# Designing a minibinder against Pseudomonas quinone oxidoreductase 2

This site on Pseudomonas quinone oxidoreductase 2 posed a mixed chemical problem: valines, methionine and aromatic rings lay among acidic and basic side chains. A binder had to cover the nonpolar surface without stranding charges. Nothing was tested at the bench, so all structures and changes in binding here are computed predictions.

Target: MGKVLITGASGKLGSAVVRSLVTKVSAADVVAMVRDTSKAQRLVDLGVEIRSGDYMNFESLVSAFAGVEKLYLVSAVAFSDRVQQHKNVIDAARMAGVRHVIYTSIQRISDDFCPIEGVTASDLETEALLKSSGLDYTIVRHPLYADVLPMYIGDDAAKEGFSAPAGQGRVPLTNIDELAEGGAVLLSQSGHEHRVYLLNSGQAWSFAEIAAALSRMTGKAIGYQPISNEAFIAAREAEGWPAHVANFLGGWFNAIEKGAFDQTSRTLEELIGRKPKGLEAIIRDAFKL

Starting 63-residue binder: MSEKVLRFFNKFSRSVLSFKRYMKDLYGEDALDFLFKTFPPGIDSKEEREAFREFWDSLDELD

The two are predicted to dock like this:
Amino acid sequence: MGKVLITGASGKLGSAVVRSLVTKVSAADVVAMVRDTSKAQRLVDLGVEIRSGDYMNFESLVSAFAGVEKLYLVSAVAFSDRVQQHKNVIDAARMAGVRHVIYTSIQRISDDFCPIEGVTASDLETEALLKSSGLDYTIVRHPLYADVLPMYIGDDAAKEGFSAPAGQGRVPLTNIDELAEGGAVLLSQSGHEHRVYLLNSGQAWSFAEIAAALSRMTGKAIGYQPISNEAFIAAREAEGWPAHVANFLGGWFNAIEKGAFDQTSRTLEELIGRKPKGLEAIIRDAFKL
Amino acid sequence: MSEKVLRFFNKFSRSVLSFKRYMKDLYGEDALDFLFKTFPPGIDSKEEREAFREFWDSLDELD
Repeated sequence: MGKVLITGASGKLGSAVVRSLVTKVSAADVVAMVRDTSKAQRLVDLGVEIRSGDYMNFESLVSAFAGVEKLYLVSAVAFSDRVQQHKNVIDAARMAGVRHVIYTSIQRISDDFCPIEGVTASDLETEALLKSSGLDYTIVRHPLYADVLPMYIGDDAAKEGFSAPAGQGRVPLTNIDELAEGGAVLLSQSGHEHRVYLLNSGQAWSFAEIAAALSRMTGKAIGYQPISNEAFIAAREAEGWPAHVANFLGGWFNAIEKGAFDQTSRTLEELIGRKPKGLEAIIRDAFKL
Repeated sequence: MSEKVLRFFNKFSRSVLSFKRYMKDLYGEDALDFLFKTFPPGIDSKEEREAFREFWDSLDELD
């Protein structure tokens, strides 16, 4: 079996894929790519090979991909040179003889419905580059990660309630660990070439339902107050948030409010062989209840 | 340092600490690059920007 490489392995998704993958294949066949190997001890402890690679350094990628058959491309951080970074990885994968690339893209209803600045356009362009690359590809479209729900509604939401510009929009909140397990299954199996998968928890919840779950779990009257997108951005700026970051989160909420994340899929359930976590388990983890 | 400036950084540091934690979790070593590329115009003086950078770097010591 050729080696399987996970890019971005220092981040939450990439490291979770590595952890899941070593339960499915030999750790000797797994390569974790990080920019700074001196900070990779938790990955070393898993028994995987560590390689240095930087999405902006083409030569480093070609070297890192030597002997790699399958590659999990964790999408680069928002407001980076995302398309250039992804193009470098795809081109290096071709040059090194990689056969199959899995790319983590964004859930959307359609390409032009409520695009999220810094994310949607670059994901679209990356999907197109990958599809035209000559490599076998799998595209997984991911939802809003449940793990960062407190970043959107506040760390104190479980105590004080929250305001958000989500209207009656629904989100299929999904834990990164379960999405990573889906990725590990795809990496460990054949037959997923030239597929576009929507991966999410299979259930979508309104923010009123999130508040109701918080109330049940804490025994407090936790409320959700819908506000305008403009009020949300102004409140974050008043708290000292960078304007671009406040607008970025506002873009996610605009998409949520308009129903861009309402669609669910059973594909993740099928891949991992069980129903993904429900709302109470998600909230318990996210707010450390 | 004035009480007003301390309150500004205390308020900012709680919000920024939370954001830093989630970004660091998500993106690992790339998180700081993201924040500096989005460094806010609402921190207007050279002195404030330097204080923010020093504070941001110190957050790794608070974990």

The binder initially met the target through helices 2 and 3. All mutations were in the binder, each set made on the best design so far.

## Step 1

With Glu29 to Tyr in helix 3 and Pro40 to Phe in a loop, predicted binding was essentially unchanged, so neither was kept. Glu29 had packed against the target's Ser10 and Arg35 and hydrogen-bonded to Arg35 and Asp36, whereas tyrosine leaned on target Lys39. Position 40 made no lasting contact either way.

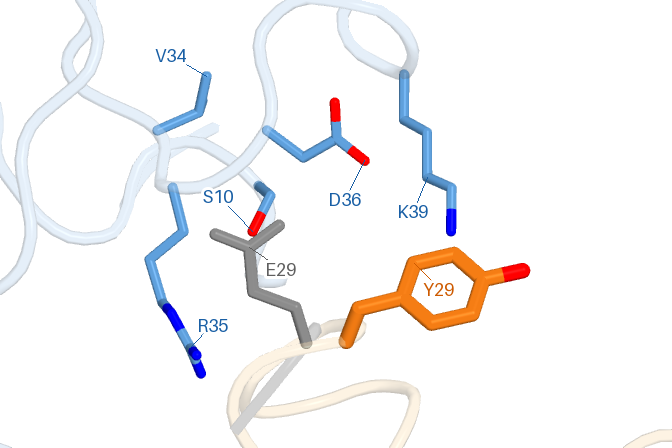
Glu29 to Tyr near target Ser10, Arg35, Asp36 and Lys39, with the old side chain gray, the new one orange and target residues blue. Dashes in these pictures mark polar contacts in a single prediction; some don't hold up in repeat predictions, and the text doesn't count them.

## Step 2

Asp25 to Ser in helix 2, together with Glu29 to His, was expected to give a weaker binder and was dropped. Asp25 had shared a backbone hydrogen bond with target Lys12. The variant could not be placed reliably, but removing acids beside the target's Lys12 and Arg35 may have cost electrostatic attraction.

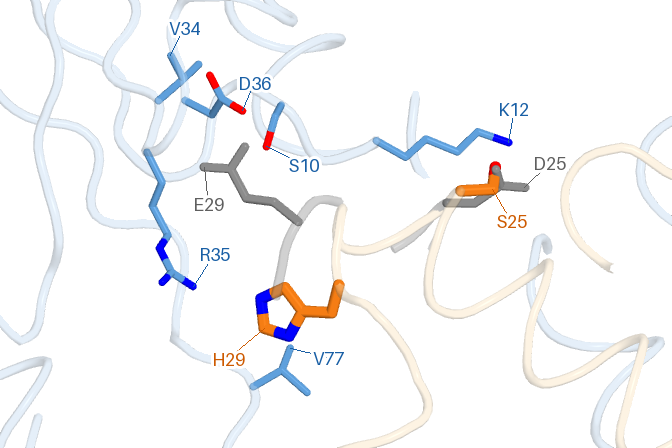
Glu29 to His and Asp25 to Ser, with target Ser10, Lys12, Arg35 and Asp36.

## Step 3

Met1 to Arg at the N-terminus and Thr38 to Asn in helix 3 made an expected stronger binder, and both were carried forward. Threonine had only packed against target His244; asparagine's longer amide also hydrogen-bonded to it and touched Val245. Binder Arg21 gained a salt bridge to target Asp155. Position 1 stayed off the interface, making Asn38 the likelier contributor, though it was not tested alone.

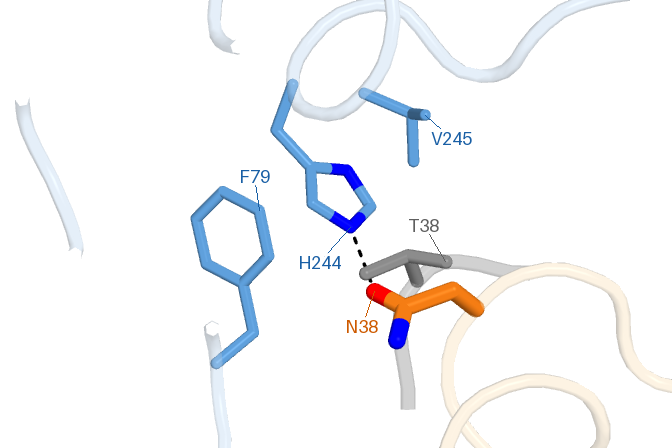
Thr38 to Asn beside target Phe79, His244 and Val245.

## Step 4

Arg21 to Asn in helix 2 and Asp30 to Val in helix 3 were predicted to weaken binding and were discarded. Asn21 lost the salt bridge to target Asp155, while Val30 merely packed against target Arg35, whose charge aspartate had paired with. Either loss could have mattered.

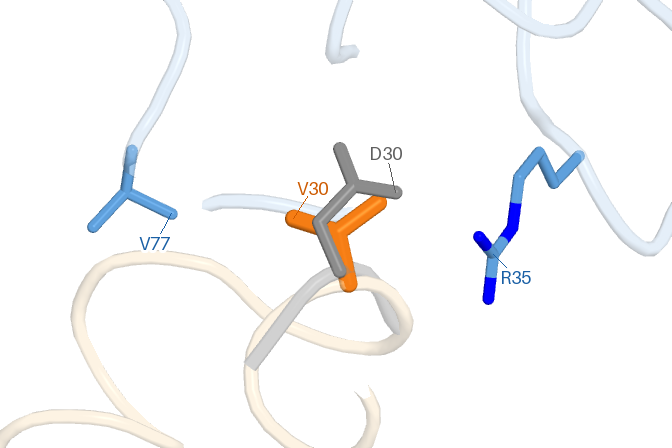
Asp30 to Val with target Arg35 and Val77.

## Step 5

After Ser15 to Gln in helix 2 and Phe34 to Glu in helix 3, a weaker binder was expected, and neither stayed. Serine had hydrogen-bonded to target Glu239 and Trp241; in a shifted pose, glutamine bonded to the Glu239 backbone and packed on Gly240 and Trp241. Phe34 had covered target Val77, Ala78 and Phe79. Glutamate gave up that nonpolar packing and sat near target Asp81, probably repelling it.

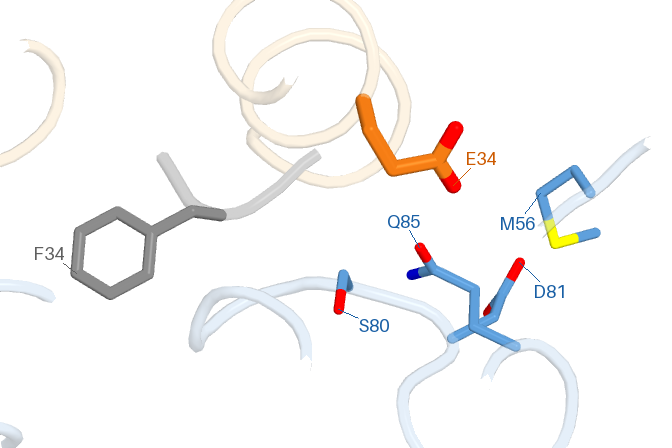
Phe34 to Glu near target Ser80 and Asp81, with the old binder overlaid on the new pose.

## Step 6

Ser15 to Met and Leu26 to His, both in helix 2, gave what was expected to be a much weaker binder and were rejected. No dependable pose emerged. Methionine could not reproduce serine's hydroxyl bonds, and polar histidine may have suited target Val148 less well than leucine, which had packed there.

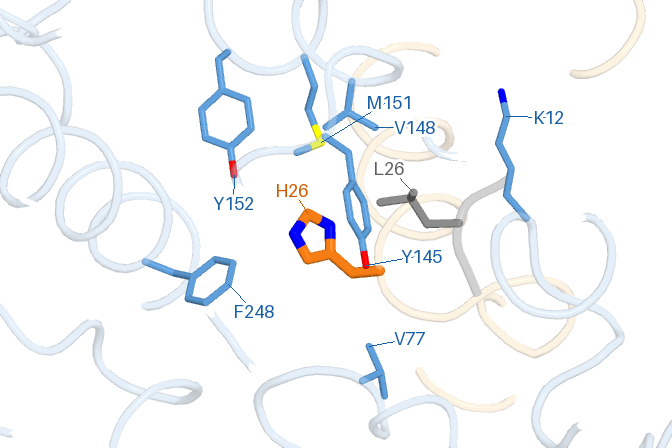
Leu26 to His near target Lys12, Tyr145 and Val148, with the variant overlaid on the earlier pose.

## Step 7

The variant with Ile43 to Ser in a loop and Trp56 to Phe in helix 4 was expected to be a stronger binder and became the best design so far. Neither position held a steady target contact before or after. Elsewhere, binder Glu29 packed on target Lys39, but like charges also approached: Glu29 near target Asp36, and binder Arg53 near Lys39. These contacts did not explain the gain.

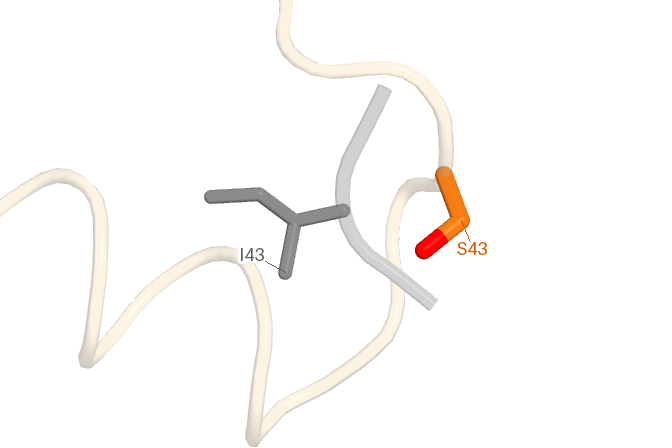
Ile43 to Ser, with no target residue close enough to draw.

## Step 8

Met23 to Ile in helix 2, paired with Phe34 to Glu, was predicted to bind far more weakly and was set aside. Met23 had only grazed target Val77. The variant's placement was uncertain, but it again replaced the ring on the target's Val77–Phe79 loop with a charge, the more obvious suspect.

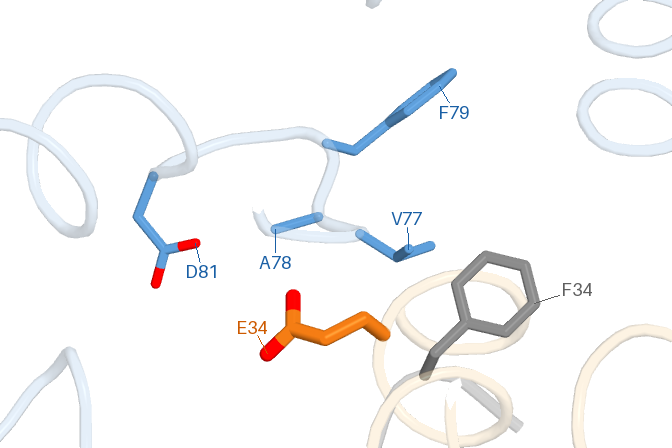
Phe34 to Glu with target Val77, Ala78, Phe79 and Asp81.

## Step 9

Tyr22 to Phe in helix 2 and Phe39 to His in the loop after helix 3 were expected to yield a much weaker binder, so both were dropped. Tyr22 had packed on target Val148, Pro150 and Met151 and hydrogen-bonded to Asp155, while Phe39 had covered target Pro242 and Val245. With no reliable pose, either the missing hydroxyl or the more polar ring at 39 could have been responsible.

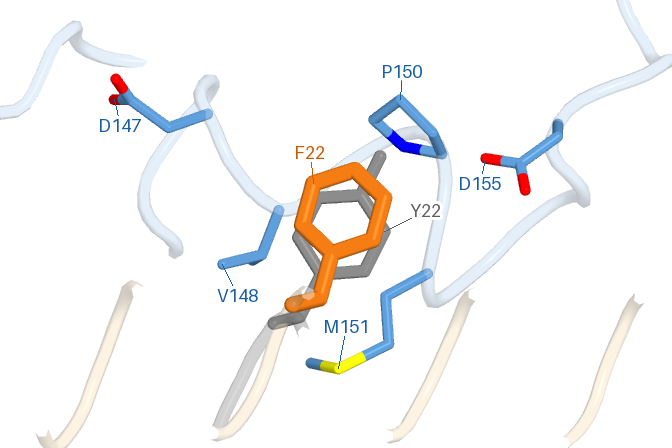
Tyr22 to Phe beside target Val148, Pro150, Met151 and Asp155.

## Step 10

Predicted binding fell sharply with Asp33 to Leu in helix 3 and Phe39 to Glu, and neither was retained. Leucine lost the salt bridge to target Arg35, and glutamate left the nonpolar Pro242 and Val245. The pose shifted, also breaking the bonds from binder Arg14 to target Asp156 and binder Asn38 to target His244.

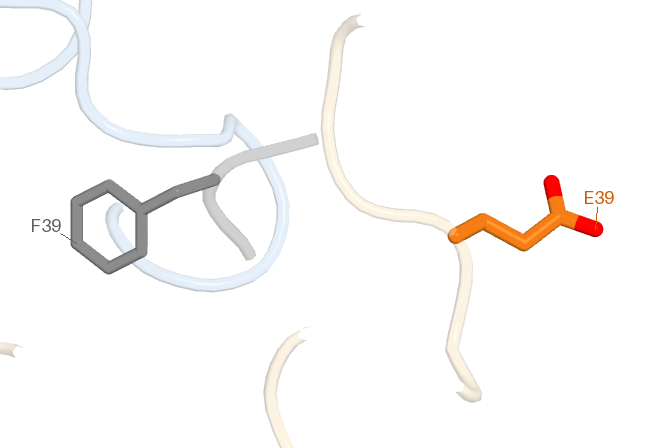
Phe39 to Glu, with the old binder overlaid on the new pose and no target residue near enough to draw.

## Step 11

Arg21 to Asn, this time with Asp57 to Glu in helix 4, was expected to make a weaker binder and was not kept. Glu57 preserved aspartate's salt bridge to target Lys39. Arg21 had by now only brushed target Asp155, and asparagine made no stable contact. Losing a positive charge near that acid may have mattered, but the contacts left the cause unclear.

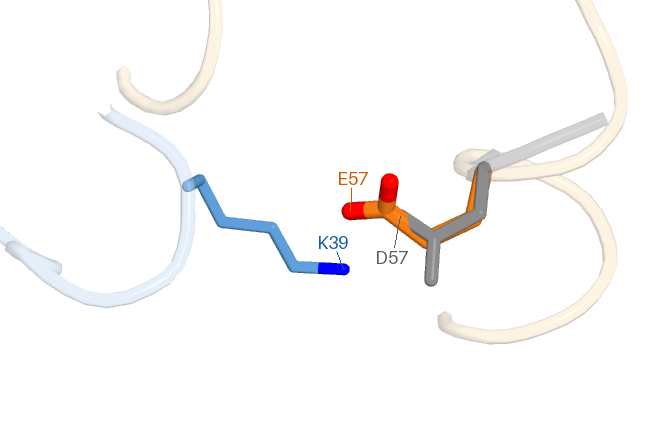
Asp57 to Glu beside target Lys39.

## Step 12

A far weaker binder was expected from Tyr22 to His and Tyr27 to Glu, both in helix 2, and the pair was rejected. No trustworthy pose was found. Histidine offered less nonpolar surface for target Val148, Pro150 and Met151, and glutamate seemed a poor partner for target Val77, where Tyr27 had rested.

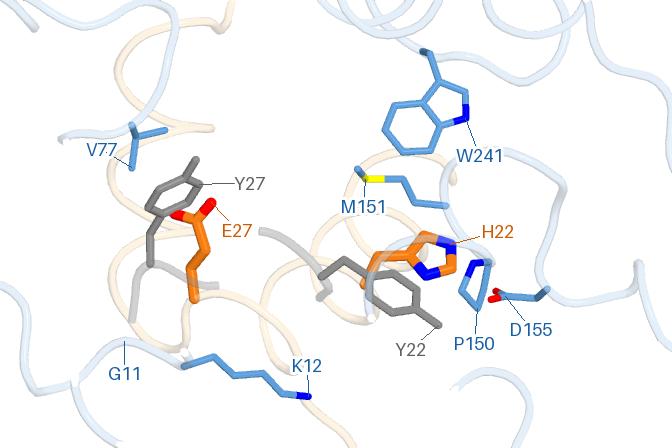
Tyr22 to His and Tyr27 to Glu, with target Val77, Pro150, Met151 and Asp155.

## Step 13

Phe19 to Tyr in helix 2, combined with Tyr27 to Arg, was also expected to be a much weaker binder and was discarded. Phe19 had nestled against target Met151, Trp241 and Val245. Although the new pose was unresolved, a hydroxyl there or a charge beside target Val77 could have been costly to bury.

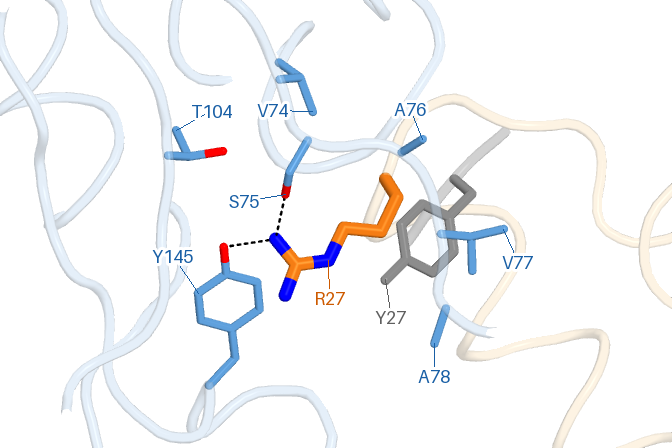
Tyr27 to Arg near target Ala76, Val77, Ala78 and Tyr145.

## Step 14

Tyr27 to Ser and Phe39 to Gln greatly weakened predicted binding, leaving the best design so far unchanged. Little Ser27 still touched target Val77, but Gln39 lost the packing on target Pro242 and Val245. That pointed toward position 39, without clearing the serine.

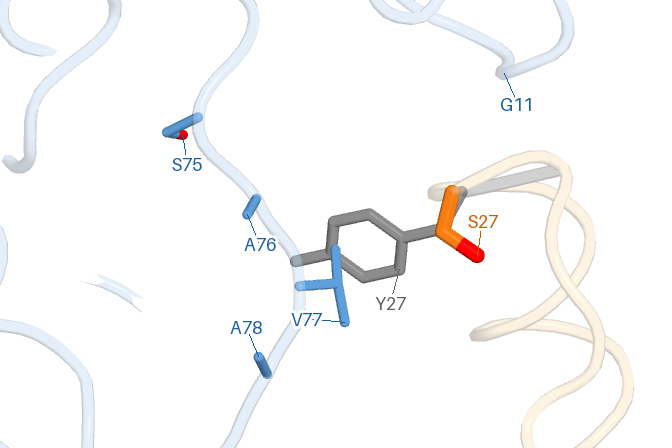
Tyr27 to Ser with target Gly11, Ala76, Val77 and Ala78.

## Step 15

With Lys20 to Met in helix 2 and Tyr27 to His, the design was expected to be a stronger binder, and both were kept. Histidine maintained ring packing on target Val77, while position 20 had no steady contact in either form. Binder Asn38 gained packing on target Phe79, and binder Asp30 lost its salt bridge to target Arg35. Neither mutation could be credited alone.

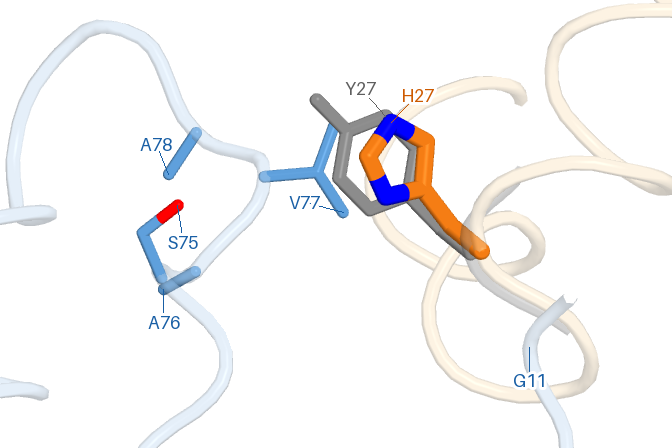
Tyr27 to His with target Gly11, Ala76, Val77 and Ala78.

## The resulting design

The best design overall combined Met1 to Arg, Lys20 to Met, Tyr27 to His, Thr38 to Asn, Ile43 to Ser and Trp56 to Phe. It was expected to be a much stronger binder than the start, with a confidently modelled interface.

Final sequence: RSEKVLRFFNKFSRSVLSFMRYMKDLHGEDALDFLFKNFPPGSDSKEEREAFREFFDSLDELD

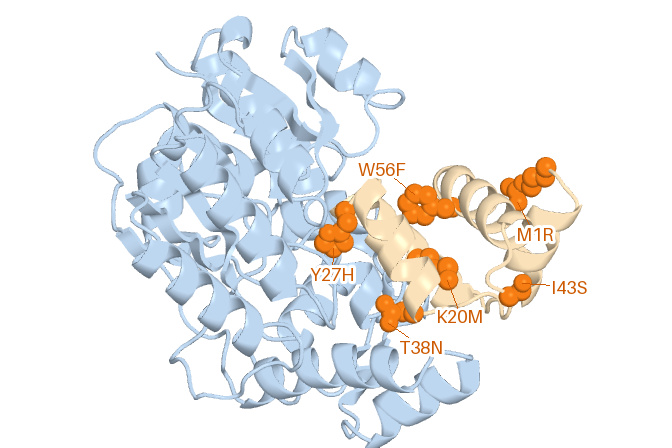
The final complex, with the target pale blue, the binder pale orange and side chains that differ from the start as orange spheres.

## What this target wants

Because mutations came in pairs, single-position preferences remain inferences. The predictions favored an aromatic core: binder Phe19 against target Met151, Trp241 and Val245; Tyr22 against Val148, Pro150 and Met151; Phe34 on the Val77–Phe79 loop; and Phe39 on Pro242 and Val245. Beside these, they favored binder Leu26 on target Val148 and an uncharged ring such as His27 on Val77.

At the rim, they favored small hydrogen-bonding side chains, with binder Ser15 at target Glu239 and Trp241, and Asn38 at His244. Complementary charges completed it: binder Arg14 and Arg21 faced target Asp156 and Asp155, while binder Asp25, Asp33 and Asp57 faced target Lys12, Arg35 and Lys39.

The predictions argued against charges at binder positions 27 and 34, polar replacements for Phe39, altering Phe19 or Tyr22, enlarging Ser15, and removing Arg21.